# Mutating a nanobody against a Streptomyces DUF2795 protein

The starting design was a nanobody modelled against a largely helical surface of a DUF2795 domain-containing protein from Streptomyces. Every structure and binding outcome here was computed, and none was measured.

Target sequence: MYLPVGPVRRADRQDHQDSEETAMASISPIDLQKALKGAEYPASRDDLVTLARDNGADDTLVEKLADAPTDEFDGPNDVQKAVFGNE

Starting nanobody: QVQLQESGGGLVQAGGSLRLSCAASGRTDGINTMGWFRQAPGKEREFVAAVFIKNGNTYNADSVKGRFTISRDNAKNTVSLQMNSLKPEDTAVYYCAAQVYGDDDDEFTWYWGQGTQVTVSS

Modelled complex:
């Protein structure tokens, strides 16, 4: 009888450089502004997610942007409010 | 134009406390966020803490959570950083920063103070 040996696969995500930013709350408003450099508004959430990844944003920030409740934004302040979760 | 002036830096023993203050002047009506960043020699500038001026919500970097508290003082356009349980690793130049919504742009402009040195000795 042979058991599969798959070692697991490594996590497919890579938080990169790794620093220790695995979770949340490490994002600052300036990180968001850097991630969205070059945005033109109004912009869709999906376009901003793509831009943030192209600008090298941390996966945590990209996930928060992708999870935003609004799918289109009129300006950077609207994005900042959605990402930082003001209720 | 916004000008930022920090104060309160200095030398302190490990385990001690220090309070930084930053006063904003000039065209402060558009300030959306104020906060602190720091830079140790040979390292990149890193975020420490921020407060959103309109609602008072605060954010701290993980490395200082539970030890540093940012707050807005009663005086308008002034923020403070209370730093407790200081460690030698907290030694850095601390910069106040303000995020201001631009007049004609869809982007924020960041303004920076000149920095204040904090040195934590063993």
């Amino acid at each position: 009888m042979y058991l599969p040996v798959g070692p697991v696969r490594r996590a497919d995500r890579q938080d990169h450089q790794d620093s220790e930013e695995t979770a949340m709350a490490s994002i600052s408003p300036i990180d968001l502004q850097k991630a969205l450099k070059g945005a033109e508004y109004p912009a869709s959430r999906d376009d901003l997610v793509t831009l943030a990844r192209d600008n090298g944003a941390d996966d945590t920030l990209v996930e928060k942007l992708a999870d935003a409740p609004t799918d289109e934004f009129d300006g950077p302040n609207d994005v900042q409010k959605a990402v930082f979760g003001n209720e | 134009q916004v000008q930022l002036q920090e104060s309160g830096g200095g030398l302190v023993q490990a385990g001690g406390s220090l309070r930084l203050s930053c006063a904003a002047s000039g065209r402060t009506d558009g300030i959306n966020t104020m906060g602190w960043f720091r830079q140790a020699p040979g390292k990149e500038r890193e975020f420490v803490a921020a407060v959103f001026i309109k609602n008072g919500n605060t954010y701290n970097a993980d490395s200082v959570k539970g030890r540093f508290t940012i707050s807005r003082d009663n005086a308008k356009n002034t923020v403070s950083l209370q730093m407790n349980s200081l460690k030698p690793e907290d030694t850095a130049v601390y910069y106040c920063a303000a995020q201001v919504y631009g007049d004609d742009d869809d982007e924020f402009t960041w303004y920076w103070g000149q920095g204040t040195q904090v040195t934590v000795s063993s």

Numbering runs sequentially along each chain and follows no antibody scheme.

The nanobody's framework residues Phe37, Phe47 and Trp112, along with Trp110 in CDR3, covered the target's Ser28, Pro29 and Ile30. Its Tyr101 and Phe108 lay against a helix beginning at target Pro76. Farther along that helix, the nanobody's Thr33, Phe52 and Gln99 met target Gln80, and its Tyr59 rested on target Phe84.

## p.Gln99Gly and p.Asp106Met

The first variant combined p.Gln99Gly and p.Asp106Met in CDR3, and predicted affinity fell. Gln99 had hydrogen-bonded to target Gln80, while Asp106 only grazed target Tyr41 and Pro76. Glycine has no side chain to make that bond, but the variant could not be placed reliably, and either mutation could have been responsible.

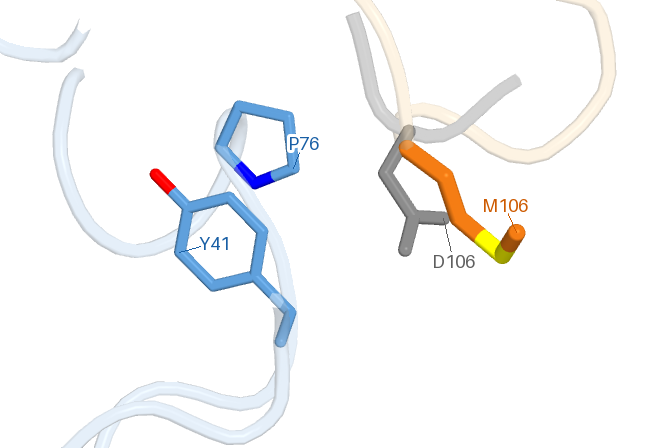
The p.Asp106Met site, with the old side chain gray, the new one orange, and target Tyr41 and Pro76 blue. Throughout, dashed lines are the polar contacts of just the one model drawn; the description keeps to bonds found in a majority of the models.

## p.Tyr59Trp and p.Gln99Arg

With p.Tyr59Trp in CDR2 and p.Gln99Arg in CDR3, the nanobody was expected to be a weaker binder. The pair enlarged the ring beside target Phe84 and replaced a neutral partner of target Gln80 with a longer, charged one. No dependable pose showed where either ended up.

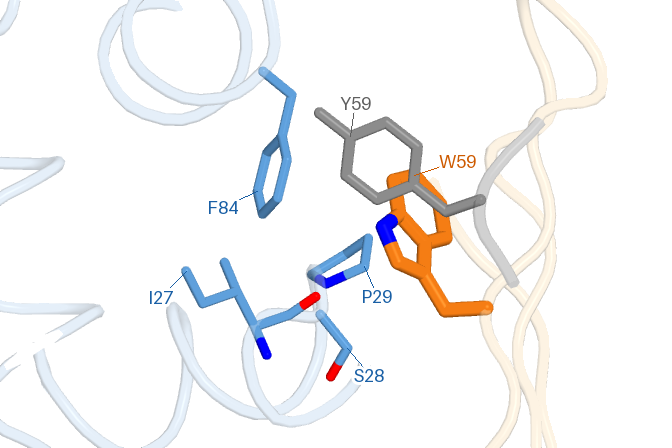
The p.Tyr59Trp site with target Ile27, Ser28, Pro29 and Phe84.

## p.Tyr101Trp

The CDR3 mutation p.Tyr101Trp lowered predicted affinity. Tyrosine had lain against target Pro76. The larger indole may have fitted poorly there, although its contacts remained uncertain.

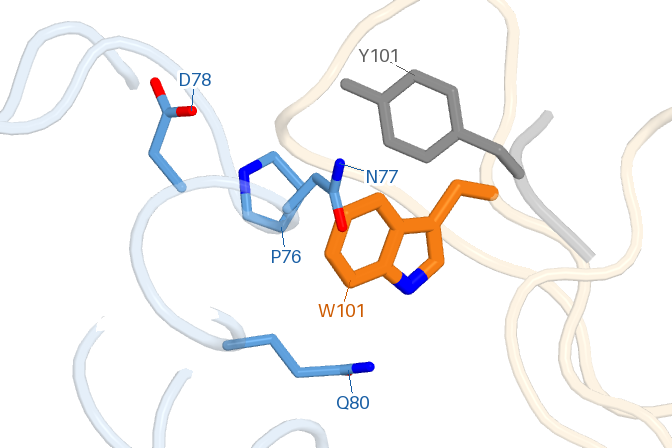
The p.Tyr101Trp variant laid onto the earlier pose, near target Pro76, Asn77, Asp78 and Gln80.

## p.Phe108Met

Predicted affinity held steady with p.Phe108Met. Methionine kept the backbone hydrogen bond to target Gln33 and the packing against target Pro76, but lost touch with target Asn77. Elsewhere, the nanobody's Gln99 gained a hydrogen bond to target Gln33, and its Tyr101 left target Pro76. A flexible hydrophobic chain apparently could stand in for the ring, but the mutation was not kept.

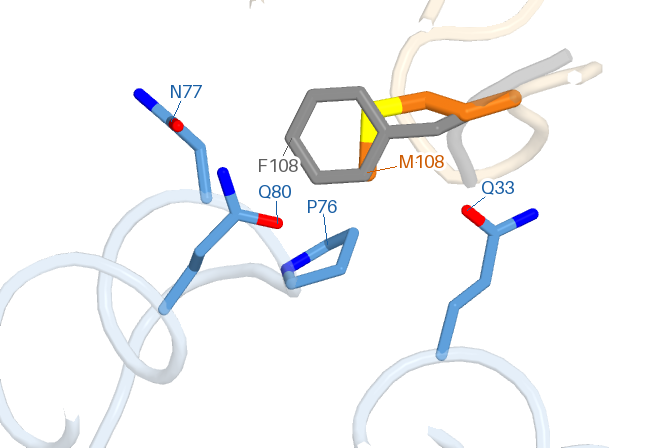
The p.Phe108Met site among target Gln33, Pro76, Asn77 and Gln80.

## p.Asn55Ser

In CDR2, p.Asn55Ser made little difference to predicted affinity and was set aside. Asparagine had no lasting contact with the target, so there may have been little to lose, though the variant's own pose was uncertain.

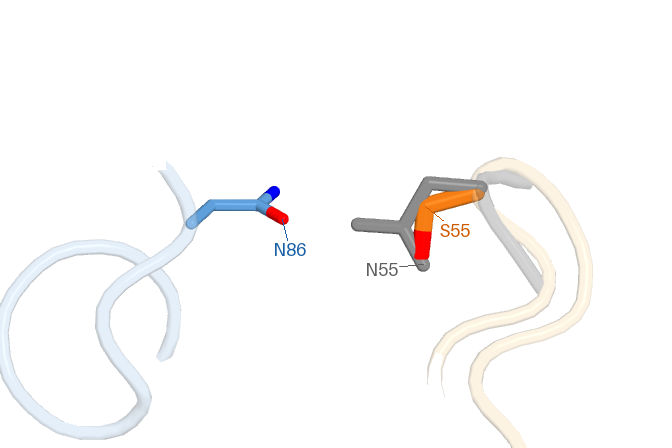
The p.Asn55Ser variant overlaid on the earlier pose, with target Asn86.

## p.Asn55Ser and p.Trp110Ser

Pairing p.Asn55Ser with p.Trp110Ser reduced predicted affinity. Trp110 had covered target Pro29 and Ile30 and hydrogen-bonded to target Gln33, a combination that serine is too small to reproduce. No reliable pose emerged, but since p.Asn55Ser alone had been neutral, losing the tryptophan was the likely cause.

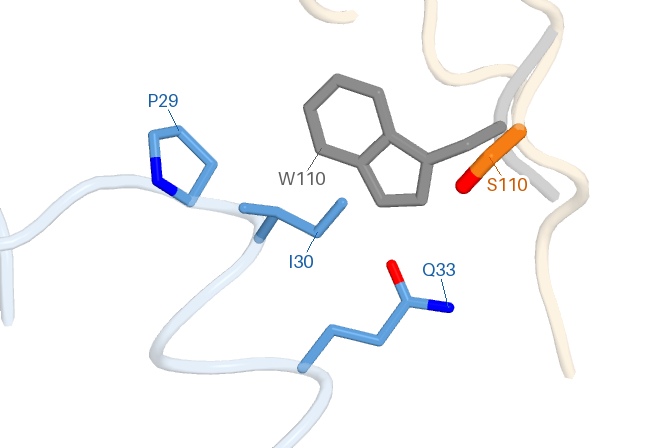
The p.Trp110Ser site overlaid on the earlier pose, with target Pro29, Ile30 and Gln33.

## p.Tyr59Trp

On its own, p.Tyr59Trp left predicted affinity about level, and the starting design remained the running best. Tryptophan stayed on target Phe84 and also reached target Pro29, while the nanobody's Tyr101 moved from target Pro76 to Asn77. This result pointed to p.Gln99Arg as the probable liability in the earlier pair.

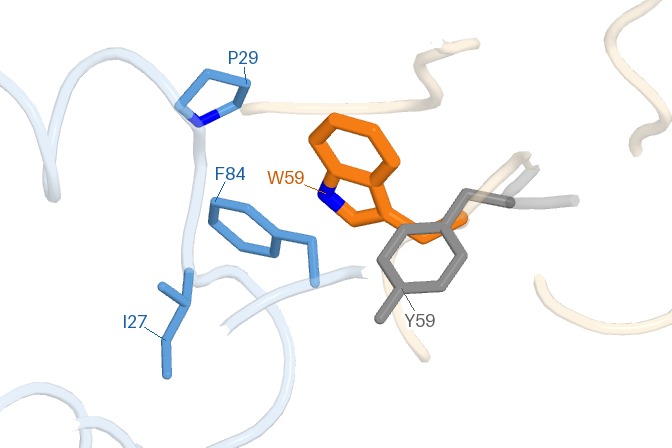
The p.Tyr59Trp site beside target Ile27, Pro29 and Phe84.

## p.Thr33Leu

With p.Thr33Leu in CDR1, predicted affinity rose sharply, and the variant became the running best. Threonine's hydrogen bond to target Gln80 gave way to leucine packing against target Pro29, and the framework's Phe37 gained contact with target Ser28.

A hydrogen bond at an interface must repay the cost of stripping water from both partners. Covering proline's nonpolar ring was plausibly the better bargain, especially as target Gln80 still had the nanobody's Gln99 for a partner.

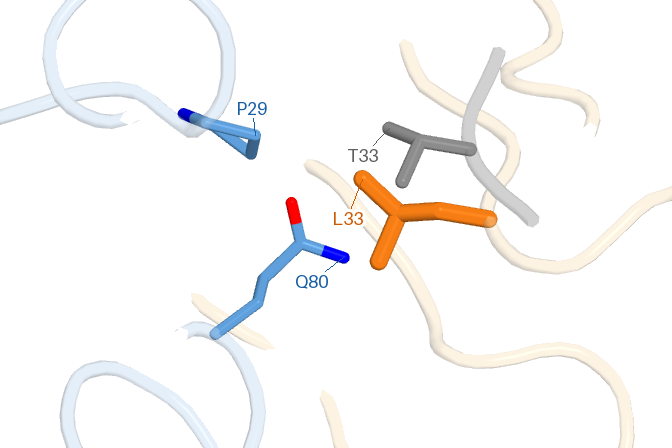
The p.Thr33Leu site with target Pro29 and Gln80.

## p.Gln99Tyr

Adding p.Gln99Tyr to the Leu33 design was expected to give a far weaker binder. The mutation removed the amide that had hydrogen-bonded to target Gln80, and the variant had no trustworthy pose. Tyrosine can form hydrogen bonds too, but its rigid bulk probably could not match glutamine's geometry.

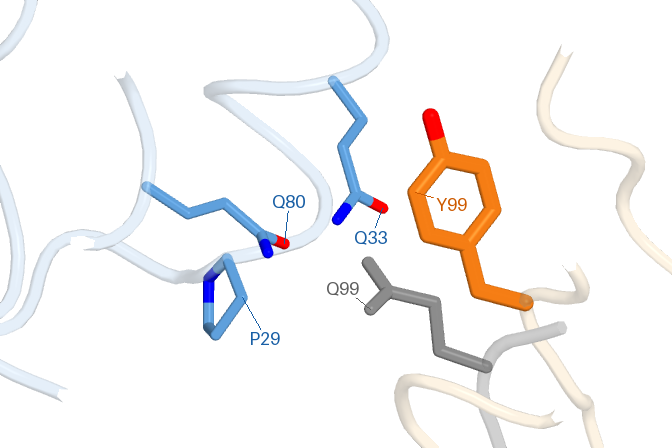
The p.Gln99Tyr site among target Pro29, Gln33 and Gln80.

## p.Phe52Ile and p.Phe108Asp

Together, p.Phe52Ile and p.Phe108Asp sent predicted affinity steeply down. Phe52 in CDR2 had rested on target Gln80 and Lys81, and Phe108 on target Gln33, Pro76, Asn77 and Gln80. Burying aspartate's charge could be costly, as could losing either ring. The new contacts were unresolved, and the two effects could not be separated.

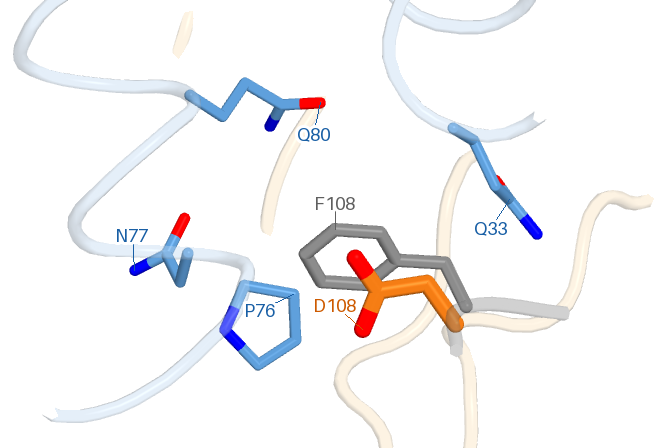
The p.Phe108Asp site laid onto the earlier pose, with target Gln33, Pro76, Asn77 and Gln80.

## p.Tyr59Ile

The p.Tyr59Ile variant was expected to be a stronger binder and took over as the running best. Isoleucine kept the packing against target Phe84 but gave up tyrosine's hydrogen bond to the backbone of target Ile27. The nanobody's Tyr101 also slipped off target Pro76. A compact hydrophobic group may suit this spot, but the contacts alone did not explain the gain.

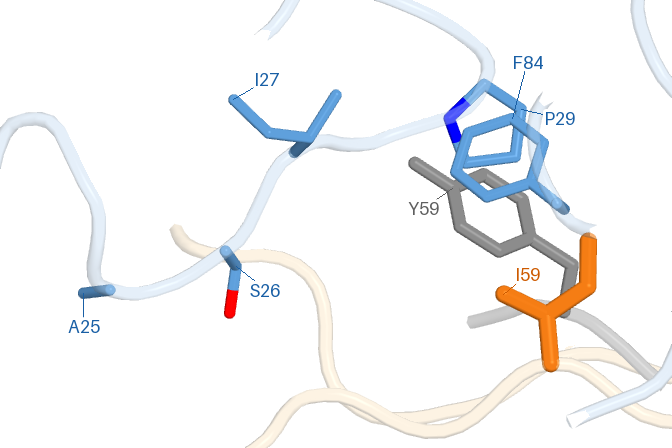
The p.Tyr59Ile site with target Ala25, Ser26, Ile27, Pro29 and Phe84.

## p.Gly102Asp and p.Asp106Gln

The CDR3 pair p.Gly102Asp and p.Asp106Gln raised predicted affinity, and both joined Leu33 and Ile59 in the running best. Position 102 had no persistent target contact before or after. Position 106 left target Tyr41 to hydrogen-bond with the backbone of target Asp74 and lie against target Pro76. The nanobody's Tyr101 settled onto target Pro76 and Asn77, while its Phe108 lost the backbone bond to target Gln33.

Glutamine is longer than aspartate and can donate a hydrogen bond, which may have helped. However, replacing glycine could also have stiffened the loop, so neither mutation earned sole credit.

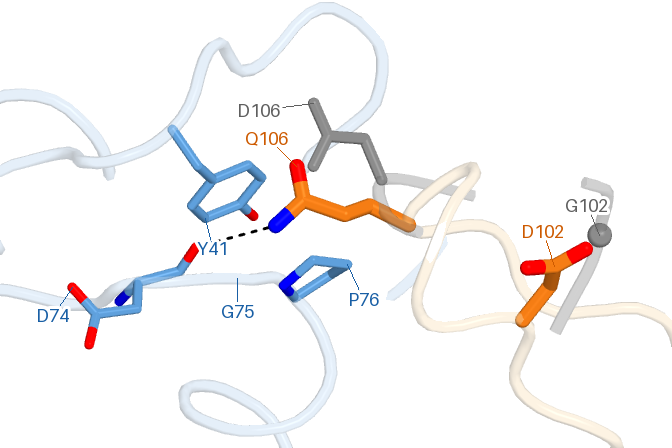
The p.Gly102Asp and p.Asp106Gln sites with target Tyr41, Asp74, Gly75 and Pro76.

## p.Ile59Tyr and p.Trp110Thr

When the reversion p.Ile59Tyr came with p.Trp110Thr, predicted affinity fell a long way. Tyr59 touched target Phe84 and hydrogen-bonded to its backbone. Thr110 still reached target Ile30, but lost tryptophan's contacts with target Pro29 and Gln33. The pose shifted, and the nanobody's Asn32, Phe47 and Phe52 parted from target Asn77, Pro29 and Gln80, respectively. Undoing a helpful mutation and removing a broad ring probably both contributed.

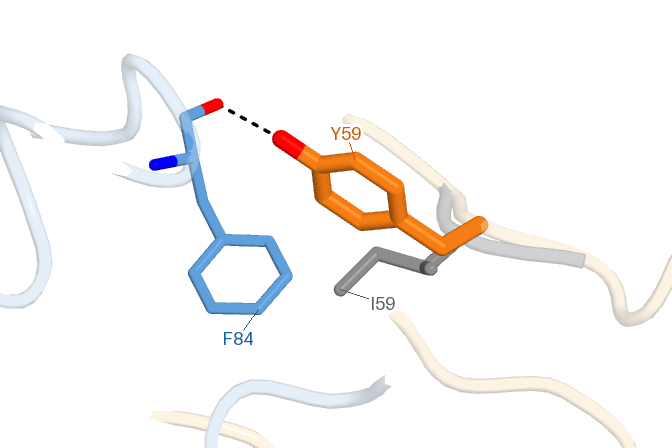
The p.Ile59Tyr site beside target Phe84, with the old binder laid onto the new pose.

## p.Leu33Gln

The mutation p.Leu33Gln was expected to make a much weaker binder. Leucine's packing against target Pro29 was replaced by a hydrogen bond to target Gln80, and the nanobody adopted a different pose. Threonine and glutamine both made that bond and both trailed leucine, suggesting that nonpolar packing mattered more here.

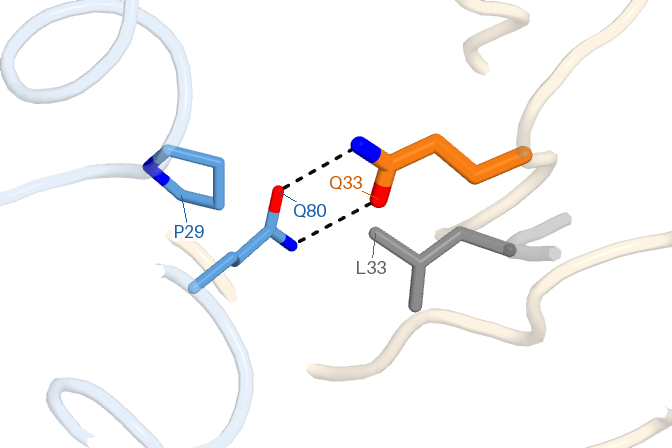
The nanobody's p.Leu33Gln site with target Pro29 and Gln80.

## p.Lys54Asp

Predicted affinity hardly moved with p.Lys54Asp in CDR2, so the running best stood. Lysine had made no steady contact, whereas aspartate formed a salt bridge with target Lys81. The nanobody's Phe108 also recovered its backbone bond to target Gln33. Competition from water may explain why the new charge pair added so little.

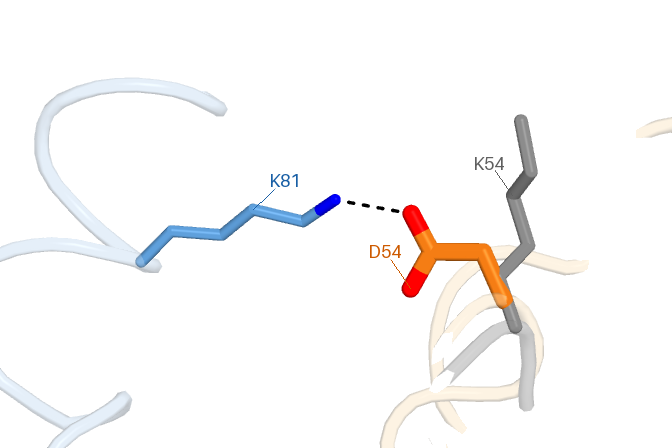
The p.Lys54Asp site and target Lys81.

## p.Tyr101Phe

Removing a hydroxyl through p.Tyr101Phe left predicted affinity essentially unchanged, and tyrosine was retained. The ring stayed on target Asn77 but left target Pro76 as the pose shifted, and the nanobody's Gln106 lost its bond to target Asp74. The hydroxyl seemed dispensable.

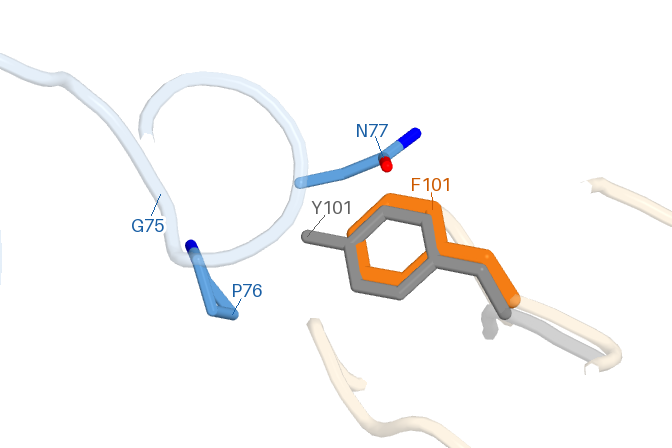
The p.Tyr101Phe site beside target Gly75, Pro76 and Asn77.

## p.Phe108Met in the new background

Tried on the running best, p.Phe108Met was expected to bind about equally well and was not adopted. Methionine kept contact with target Pro76 and Asn77 and traded packing against target Gln33 for a backbone hydrogen bond. The nanobody's Leu33 also reached target Gln80. Once again, an aromatic ring appeared optional.

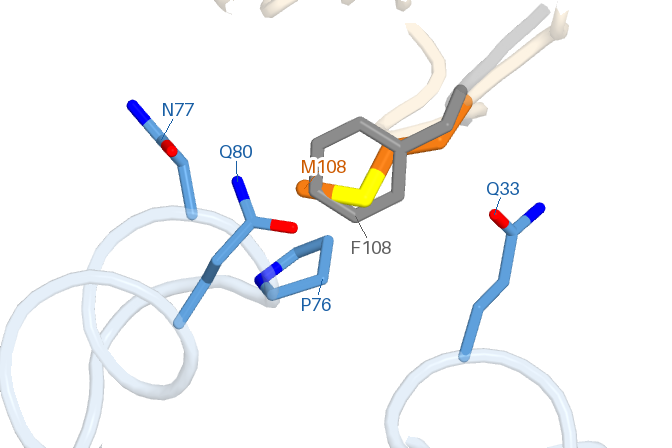
The p.Phe108Met site with target Gln33, Pro76, Asn77 and Gln80.

## The design with p.Thr33Leu, p.Tyr59Ile, p.Gly102Asp and p.Asp106Gln

The best design overall carried these four mutations. It had a confidently modelled interface and was expected to be a far stronger binder than the start.

Final nanobody: QVQLQESGGGLVQAGGSLRLSCAASGRTDGINLMGWFRQAPGKEREFVAAVFIKNGNTINADSVKGRFTISRDNAKNTVSLQMNSLKPEDTAVYYCAAQVYDDDDQEFTWYWGQGTQVTVSS

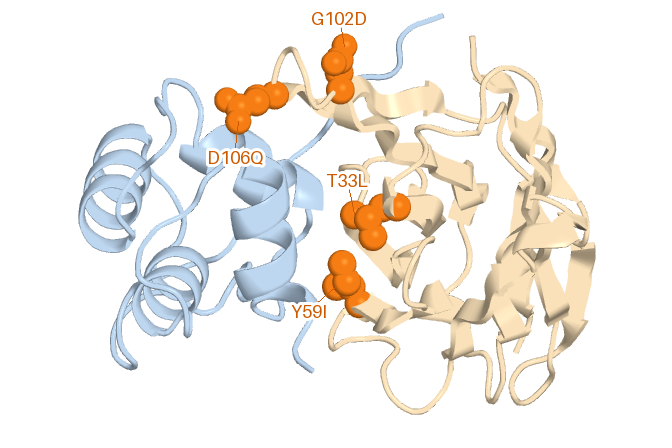
The whole final complex, with the target pale blue, the nanobody pale orange and the mutated side chains as orange spheres.

## What this target wants from a binder

The predictions favored nonpolar cover over target Pro29 and Ile30, supplied by the nanobody's Leu33, Trp110 and framework aromatics. At target Phe84, they preferred isoleucine to tyrosine in binder position 59. Around target Pro76 and Asn77, they accepted tyrosine or phenylalanine at binder position 101, and phenylalanine or methionine at 108. Among polar residues, they favored the nanobody's Gln99 facing target Gln80, and its Gln106, introduced together with Asp102, reaching the backbone of target Asp74.

On the binder, the predictions argued against threonine or glutamine at 33, tyrosine at 99 and tryptophan at 101. Glycine or arginine at 99, small residues at 110, and Ile52 with Asp108 also fared poorly, though these appeared only in double mutants. An added hydrogen bond or salt bridge was no guarantee of higher predicted affinity.